# A nanobody against a DUF6591 domain

How do you grip a beta sheet? Its edge offers backbone groups that need precisely placed hydrogen-bond partners, while its face mixes greasy side chains with charged ones that are costly to strip of water. That is the problem posed by our target, a DUF6591 domain-containing protein from Paratractidigestivibacter sp.

The target sequence: MWESDSLFKVSIESPRELTELTWPTVGPASVVPAPESTMGKTDVNTSDRYCVWIGNTPIKSYSAYVDKLMSAGFNVDYSRSEKWFKAKNAEGYDILAEYLGYDTMYIWVDVPEE

The starting nanobody: QVQLQESGGGLVQAGGSLRVSCAASGRPGIIFRMAWFRQAPGKEREFLAAMTHIRTIYYGDSVRGRFTISRDYAKNSVDLQLDGLRPEDTAVYYCAASTDLSWGVGPEDFEYWGQGTQVTVSS

Backbone model:
């Protein structure tokens, strides 16, 4: 944490009310392996971006999902820690997968620029 | 490269409200943080607020309770609602963004900056 003269932190609770979610077969999500869990809530869904919370995902399942992403080609310019993963695939799609705690991960996919 | 453009500045009377907006464009990859700073003449650039990609929010203590940050994750935009404005809030308000994971809130922790929008509060 950066030490400053004055800093007032406010966090917004990450988990949303999660329900049954069908992984999209069109748009940005279509190039990303579906997570094992079907409990989620869509945050952003446009032609250029898909962002989603996925529940029922303990840290081990999150880690296995990152392995699945890398096996599916999300291994270009990657960075990985225990709780977050960032990469591109060969076509230039950007992905972020992040474990938020409470058996919940967040997935963010951007289509390539062009 | 991320390009940031602020808007919404102007002249307002003390006690009034104003909303400044910032739109990000270009080819950045995922933006981890978007933030607002301000700089009054003869002063250092001051952190006001930031919002991360996962909705964690930080405010500078001088604006606590008066300013509210919001971020549109589809549009890559960030707004700052300025309420209870005082003449000492007169400054150029700058949008900033970072595509690297870091957790400092100094100017050196942000790679991308807008040109600024002037907010002037009259007494």
């Amino acid at each position: 944490m950066w030490e400053s003269d004055s800093l007032f932190k406010v966090s917004i609770e990450s988990p949303r009310e999660l329900t049954e979610l069908t992984w999209p077969t069109v748009g940005p999500a279509s190039v990303v392996p579906a997570p094992e869990s079907t409990m989620g809530k869509t945050d952003v869904n446009t032609s250029d971006r898909y962002c989603v919370w996925i529940g029922n995902t303990p840290i081990k399942s999150y880690s296995a999902y990152v392995d699945k992403l890398m096996s599916a080609g999300f291994n270009v310019d990657y960075s990985r820690s225990e709780k977050w993963f960032k990469a591109k695939n060969a076509e230039g799609y950007d992905i972020l997968a992040e474990y938020l705690g409470y058996d919940t991960m967040y997935i963010w996919v951007d289509v390539p620029e062009e | 490269q991320v390009q940031l453009q602020e808007s919404g500045g102007g002249l307002v009377q003390a006690g009034g409200s104003l909303r400044v907006s910032c739109a990000a464009s270009g080819r950045p990859g995922i933006i981890f943080r978007m933030a607002w700073f301000r700089q009054a003449p003869g002063k250092e650039r001051e952190f006001l607020a930031a919002m991360t990609h996962i909705r964690t929010i930080y405010y500078g203590d001088s604006v606590r309770g008066r300013f509210t940050i919001s971020r549109d994750y589809a549009k890559n935009s960030v707004d700052l609602q300025l309420d209870g404005l005082r003449p000492e809030d007169t400054a150029v308000y700058y949008c900033a963004a970072s595509t690297d994971l870091s957790w400092g809130v100094g100017p050196e922790d942000f790679e991308y900056w807008g040109q600024g929008t002037q907010v002037t509060v009259s007494s």

Every structure and outcome here is computed, and none has been tested by experiment. Numbering runs sequentially along each chain, without an antibody scheme. Mutations are always in the binder, and the residues they touch belong to the target. We compare each candidate with the parent, the best design so far.

## CDR1 and the paired strand

We begin with asparagine in place of both Arg27 and Pro28. The arginine lies against the target's Glu113, which the proline only grazes. Should we adopt this pair, the target is predicted to be held far more weakly, so we leave it. No reliable bound structure emerges. Losing a long positive side chain beside an acid may hurt, as may losing proline's stiffness.

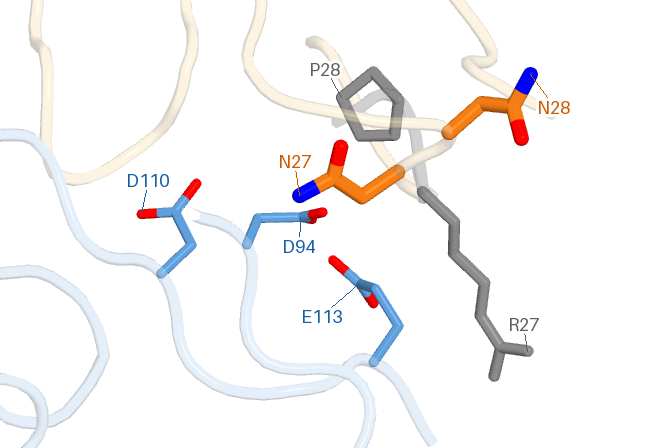
Asparagine in place of Arg27 and Pro28, near Asp94, Asp110 and Glu113, with old side chains gray, new ones orange and target residues blue. Each close-up shows one of several predicted models, with close polar atoms joined by dashes; the discussion ignores those that don't recur across predictions.

Next comes tyrosine in place of Arg55, with aspartate in place of Ile57. Arg55 forms a salt bridge to Asp43 and rests on Ile12 and Trp53; Ile57 packs against Val10 and pairs with its backbone. In summary, predicted binding heads sharply downward, and the parent stays. The model cannot place this candidate, plausibly because we remove a charge pair and put an acid on a greasy contact.

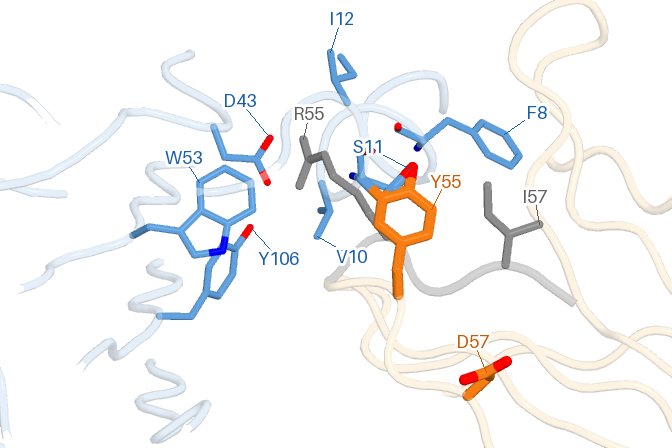
Tyrosine in place of Arg55 and aspartate in place of Ile57, with the target's Val10, Ile12, Asp43 and Trp53.

Now take methionine in place of Ile57 and glutamate in place of Tyr59. Both old residues pack on Val10, and Tyr59 also covers Phe8 and hydrogen-bonds to its backbone. When these mutations enter the parent, predicted binding declines steeply, and we drop them. The complex is left uncertain. Isoleucine and tyrosine both favor strands, so the replacements may weaken pairing as well as packing.

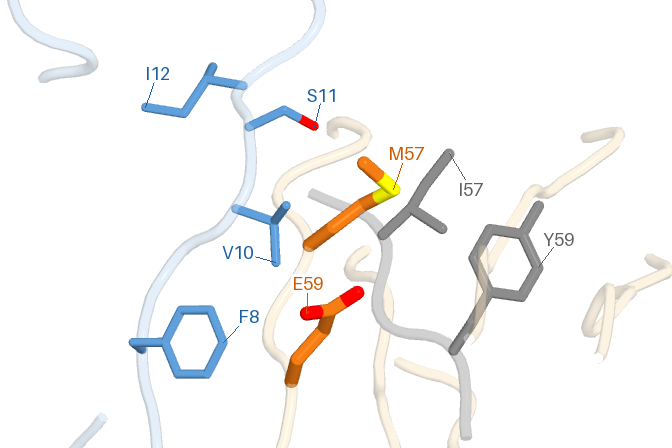
Methionine in place of Ile57 and glutamate in place of Tyr59, beside the target's Phe8 and Val10.

## Contacts across the sheet

Consider alanine in place of Pro28, which brushes Glu113, and phenylalanine in place of Leu101, which rests on Trp84. The expected effect is that binding gets neither stronger nor weaker, so we keep the parent. Ala28 finds no lasting partner, and Phe101 packs on Lys86 instead of Trp84. The binder's Phe32 loses Lys86 and Leu96, and its Tyr58 loses Leu7. This looks like contacts traded for no net gain.

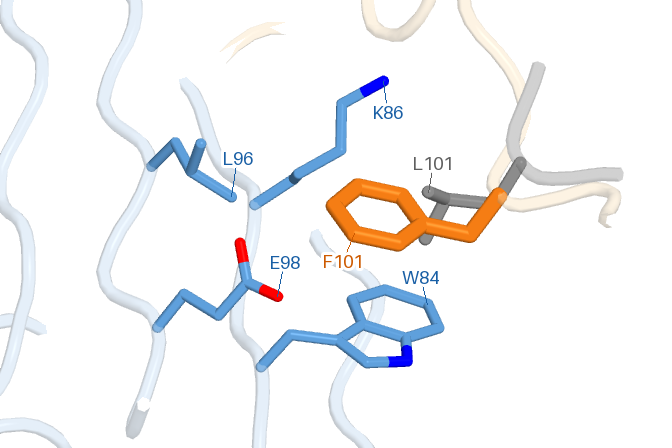
Phenylalanine in place of Leu101, with the target's Trp84, Lys86 and Leu96.

What about tyrosine in place of both Ile30 and Phe32? Ile30 nestles among Asp94, Ile95, Leu96 and Trp108, while Phe32 touches Lys86 and Leu96. The computed verdict on binding is severe impairment, and the pair is discarded. With no dependable structure, we can only suspect that the added bulk and hydroxyl groups fit this patch poorly.

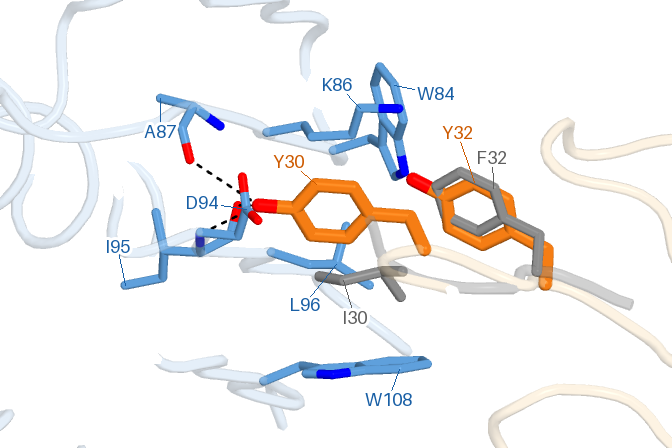
Tyrosine in place of Ile30 and Phe32, near the target's Lys86, Asp94, Leu96 and Trp108.

Another candidate has tyrosine in place of both Arg27, the neighbor of Glu113, and Ile57, the partner of Val10. In this variant, the modelled hold on the target is far weaker, and the parent stands. No clear binding arrangement appears. Both positions have featured in earlier setbacks, so either the lost charge or the bulky ring on the strand could be responsible.

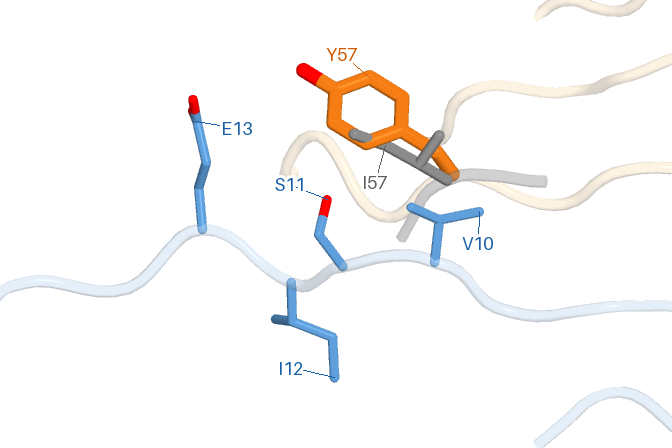
Tyrosine in place of Ile57, alongside the target's Val10, Ser11 and Ile12.

## The margins of the interface

Here we put lysine in place of Arg33 and glutamate in place of Asp100. Neither old residue touches the target consistently. Should we take both, the target is expected to be held more tightly, and this becomes our parent. The new side chains also make no lasting contact, but the binder's Asp61 gains a backbone hydrogen bond to Ser6. Both charges are preserved, so a subtle adjustment of the loops is one possible explanation.

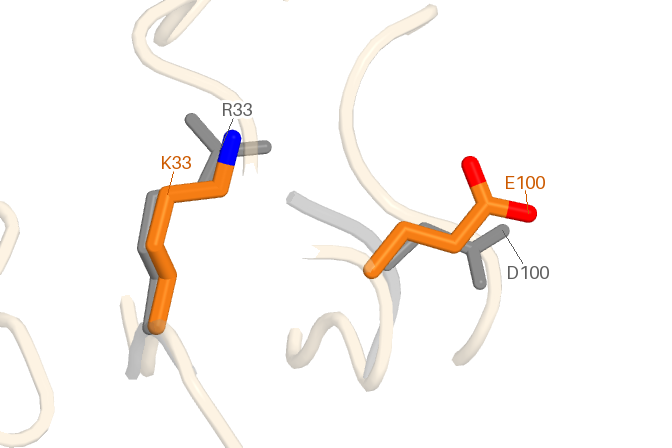
Glutamate in place of Asp100 and lysine in place of Arg33, with no target residue close enough to draw.

We then try threonine in place of Pro28, now skimming Asp94, and lysine in place of Gly104, which skims Trp2. The predicted direction for binding is flat, and neither is retained. Thr28 just reaches Glu113, and Lys104 has no regular partner. Apparently little depends on these glancing contacts.

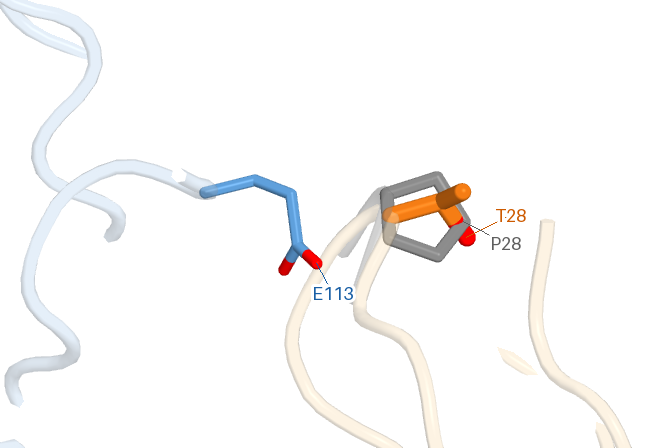
Threonine in place of Pro28, near the target's Glu113.

Now combine lysine in place of Gly104, beside Trp2, with valine in place of Thr56, which packs on Lys9. When the parent receives these, computed binding falls drastically, so we set them aside. The model finds no convincing complex. Since Lys104 was just tolerated, suspicion falls on Val56. Valine has nearly threonine's shape but lacks its hydroxyl, which may matter for solvation or loop structure.

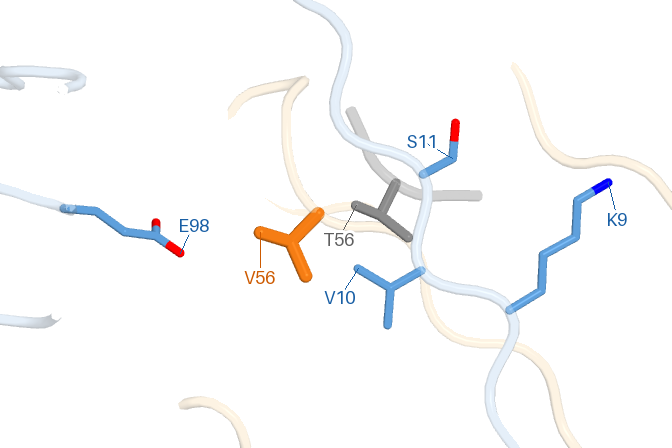
Valine in place of Thr56, with the target's Lys9, Val10, Ser11 and Glu98.

Take lysine in place of Gly104 again, still beside Trp2, this time with aspartate in place of Trp103, which has no persistent target contact. The predicted effect is stronger binding, and both mutations go forward. Neither new residue settles on the target, so contacts do not explain the gain. Replacing an unengaged aromatic ring with a water-friendly group may suit the loop, though Asp103 is never tested alone.

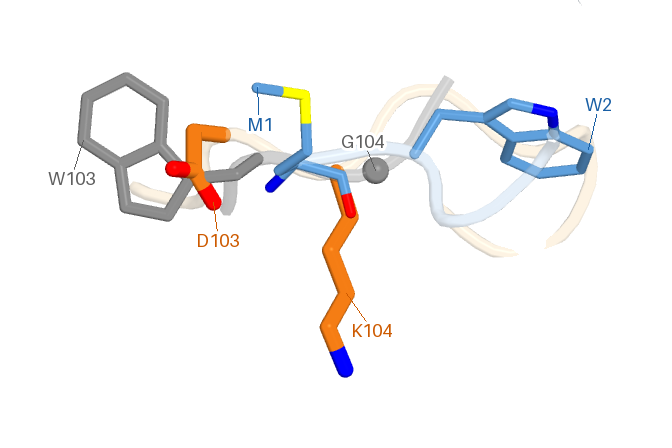
Lysine in place of Gly104 and aspartate in place of Trp103, near the target's Met1 and Trp2.

## Nonpolar contacts of CDR2 and CDR3

Our next candidate carries threonine in place of Ile54 and isoleucine in place of Pro107. Ile54 packs on the target's Leu100 and Tyr106; the proline has no stable partner. For binding, this is a predicted impairment, and we keep the parent. Thr54 touches the same residues, and Ile107 stays clear. A smaller, more polar side chain may cover the patch less well, or CDR3 may miss its proline.

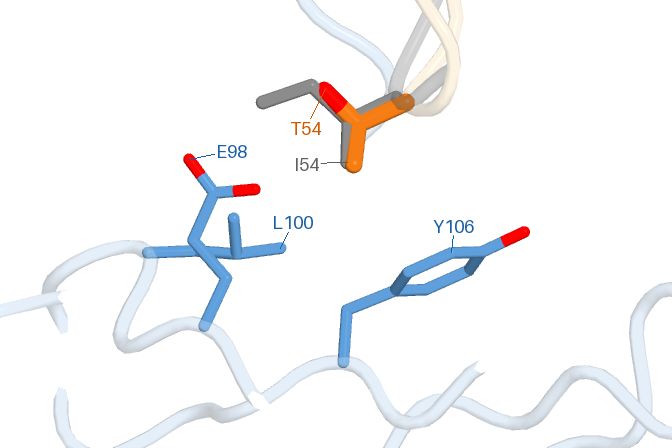
Threonine in place of Ile54, with the target's Glu98, Leu100 and Tyr106.

Suppose we use valine in place of Ile54, on that same patch, and glutamate in place of Val105, which touches Leu7. In this variant, the predicted grip is weaker, so it goes no further. Val54 keeps the target's Leu100 and Tyr106, while Glu105 touches Trp2 as well as Leu7. Reaching more residues need not help: we have shortened one greasy side chain and set a charge against a leucine, and either could be costly.

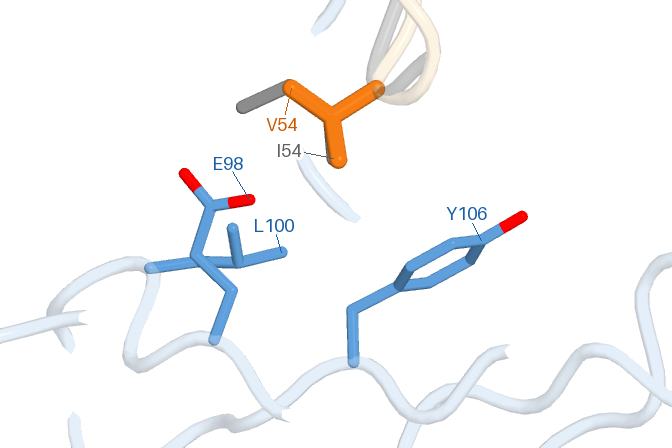
Valine in place of Ile54, beside the target's Glu98, Leu100 and Tyr106.

Now comes threonine in place of Pro28, currently grazing Lys88 and Glu113, with isoleucine in place of Leu101, on Trp84. Should we adopt them, the target is predicted to be held more tightly, and we have a new parent. Thr28 makes no steady contact, Ile101 keeps Trp84, and the binder's Arg55 gains a backbone hydrogen bond to Ile12. Longer strand pairing may explain the gain. Thr28 was part of a neutral pair earlier, which hints at Ile101 without isolating it.

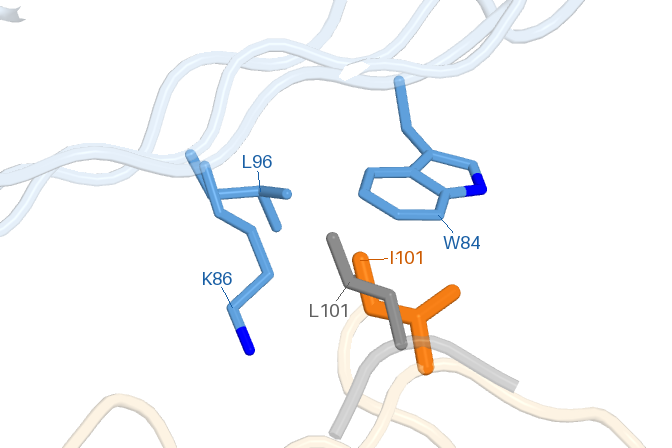
Isoleucine in place of Leu101, with the target's Trp84, Lys86 and Leu96.

## The strand edge and the patch beside it

Consider glutamate in place of Ile30 and proline in place of Ile57. Ile30 still sits among Asp94, Ile95, Leu96 and Trp108; Ile57 pairs with Val10 and packs on it and Ile12. In brief, expected binding moves far downward, and we reject the pair. No trustworthy complex results. Proline lacks the backbone hydrogen used in strand pairing, and glutamate brings like charge toward Asp94, so both are plausible causes.

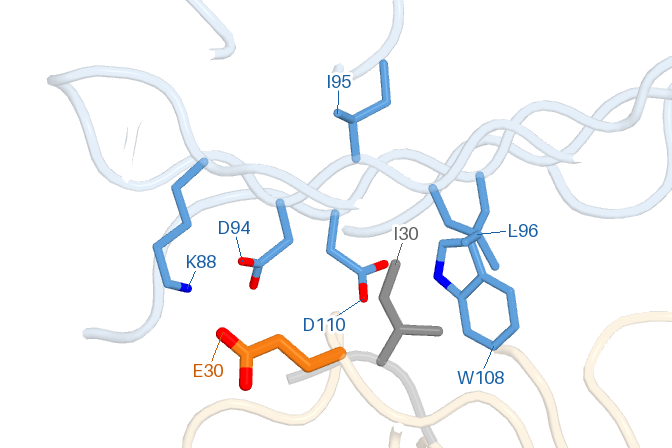
Glutamate in place of Ile30, among the target's Asp94, Ile95, Leu96 and Trp108.

We also try lysine in place of Ile30, in that patch, with histidine in place of Tyr59, which lies over Phe8 and Val10. When these are introduced, predicted binding drops heavily, and the parent remains. The binder's position is unresolved. Even with a charge complementary to Asp94, making both nonpolar contacts more polar seems too expensive.

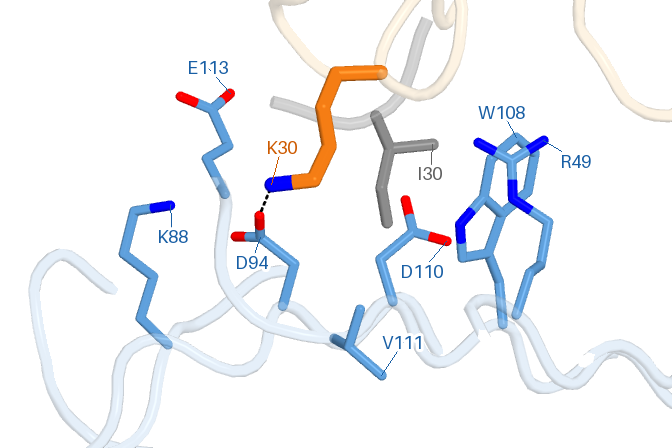
Lysine in place of Ile30, near the target's Asp94, Trp108 and Asp110.

Next is leucine in place of both Arg55 and Ile57, which pair with the backbones of Ile12 and Val10 respectively; Arg55 also bridges to Asp43 and touches Trp53. The expected effect is much weaker binding, so neither stays. The model cannot settle on an arrangement. Leucine cannot form the salt bridge, and it lacks the branching near the backbone that suits isoleucine to strands.

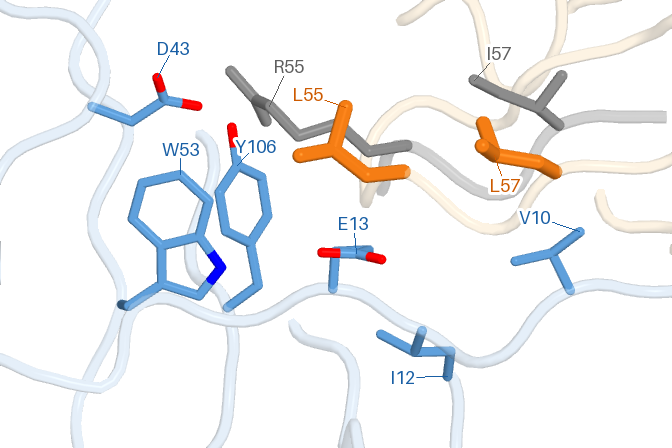
Leucine in place of Arg55 and Ile57, with the target's Val10, Ile12, Asp43 and Trp53.

Now we put arginine in place of Ile30, by Asp94 and Trp108, and valine in place of Ile54, which presently packs on the target's Glu98 and Leu100. The modelled result for binding is an impairment, and we pass. Arg30 keeps the old packing partners, adds a salt bridge to Asp94 and hydrogen-bonds to the backbones of Asp94 and Trp108. Val54 touches Leu100 and Tyr106. But the binder shifts: although its His53 gains Tyr106 and its Ile57 pairs with Ser11, Arg55 loses Ile12 and Arg27 loses Glu113. Those losses, or the smaller valine, may outweigh the new bonds.

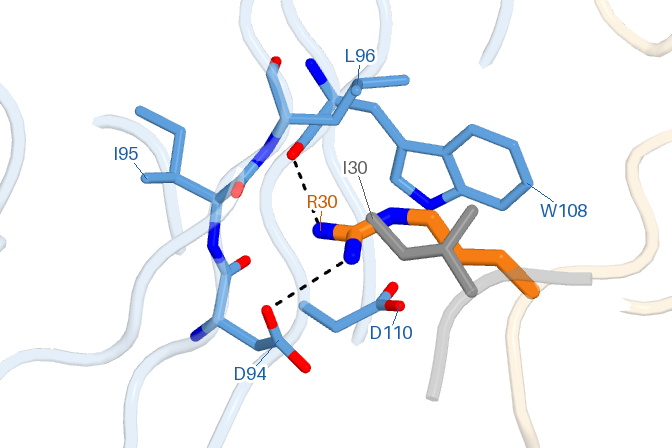
Arginine in place of Ile30, among the target's Asp94, Ile95, Leu96, Trp108 and Asp110.

Take tryptophan in place of Thr99, which makes a backbone hydrogen bond with Lys86, and leucine in place of Val105, on Leu7. In this variant, the computed hold is weaker, and the parent is kept. Leu105 still touches Leu7, but Trp99 has no lasting contact, and the binder's Arg55 and Ile57 both lose Ile12. Extra bulk in CDR3 may disturb how the distant strand sits.

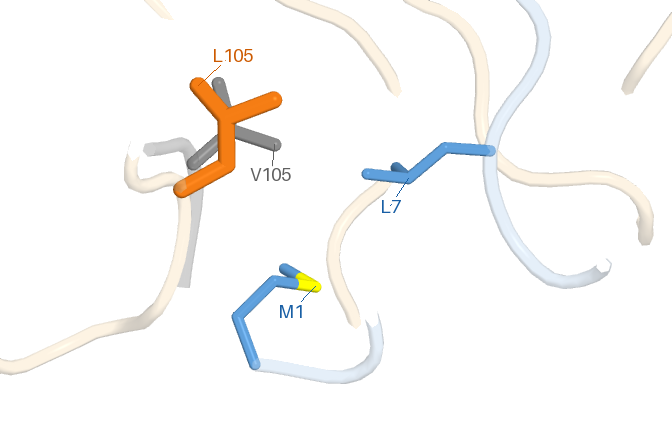
Leucine in place of Val105, near the target's Met1 and Leu7.

## What this target wants

The best design carries Thr28, Lys33, Glu100, Ile101, Asp103 and Lys104. Its predicted binding is far better than the start's, although the modelled interface is only moderately confident.

Its sequence: QVQLQESGGGLVQAGGSLRVSCAASGRTGIIFKMAWFRQAPGKEREFLAAMTHIRTIYYGDSVRGRFTISRDYAKNSVDLQLDGLRPEDTAVYYCAASTEISDKVGPEDFEYWGQGTQVTVSS

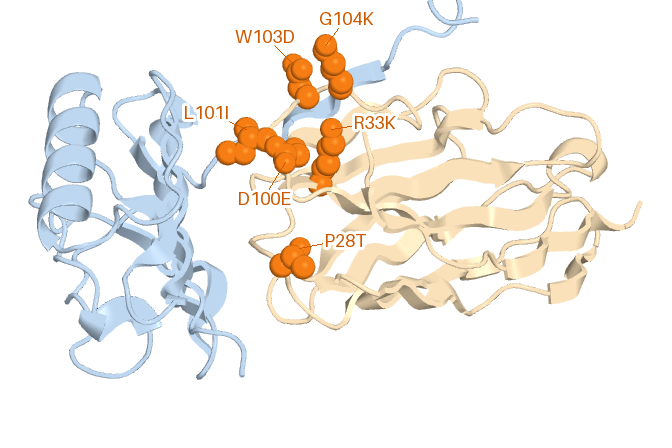
The whole final complex, with the target pale blue, the binder pale orange and side chains that differ from the start as orange spheres.

The predictions favor preserving the CDR2 strand that pairs with the target's Phe8, Val10 and Ile12. That means an aromatic Tyr59, a branched Ile57, a polar Thr56 and a positive Arg55 reaching the target's Asp43. On the sheet's face, they favor the binder's Ile30 against Leu96 and Trp108, and its Ile54 against Leu100, with its His53 hydrogen-bonded to Glu98. They also keep the binder's Arg27 by Asp110 and Glu113, a compact Thr99 by Lys86, and aliphatic Ile101 and Val105 on Trp84 and Leu7.

Because mutations come in pairs, these preferences remain inferences. Still, the models argue against putting charge on the nonpolar contacts, shrinking Ile54, or reshaping the paired strand. They favor conservative changes and polar substitutions at the margins, where, of the mutations we keep, only Ile101 steadily touches the target.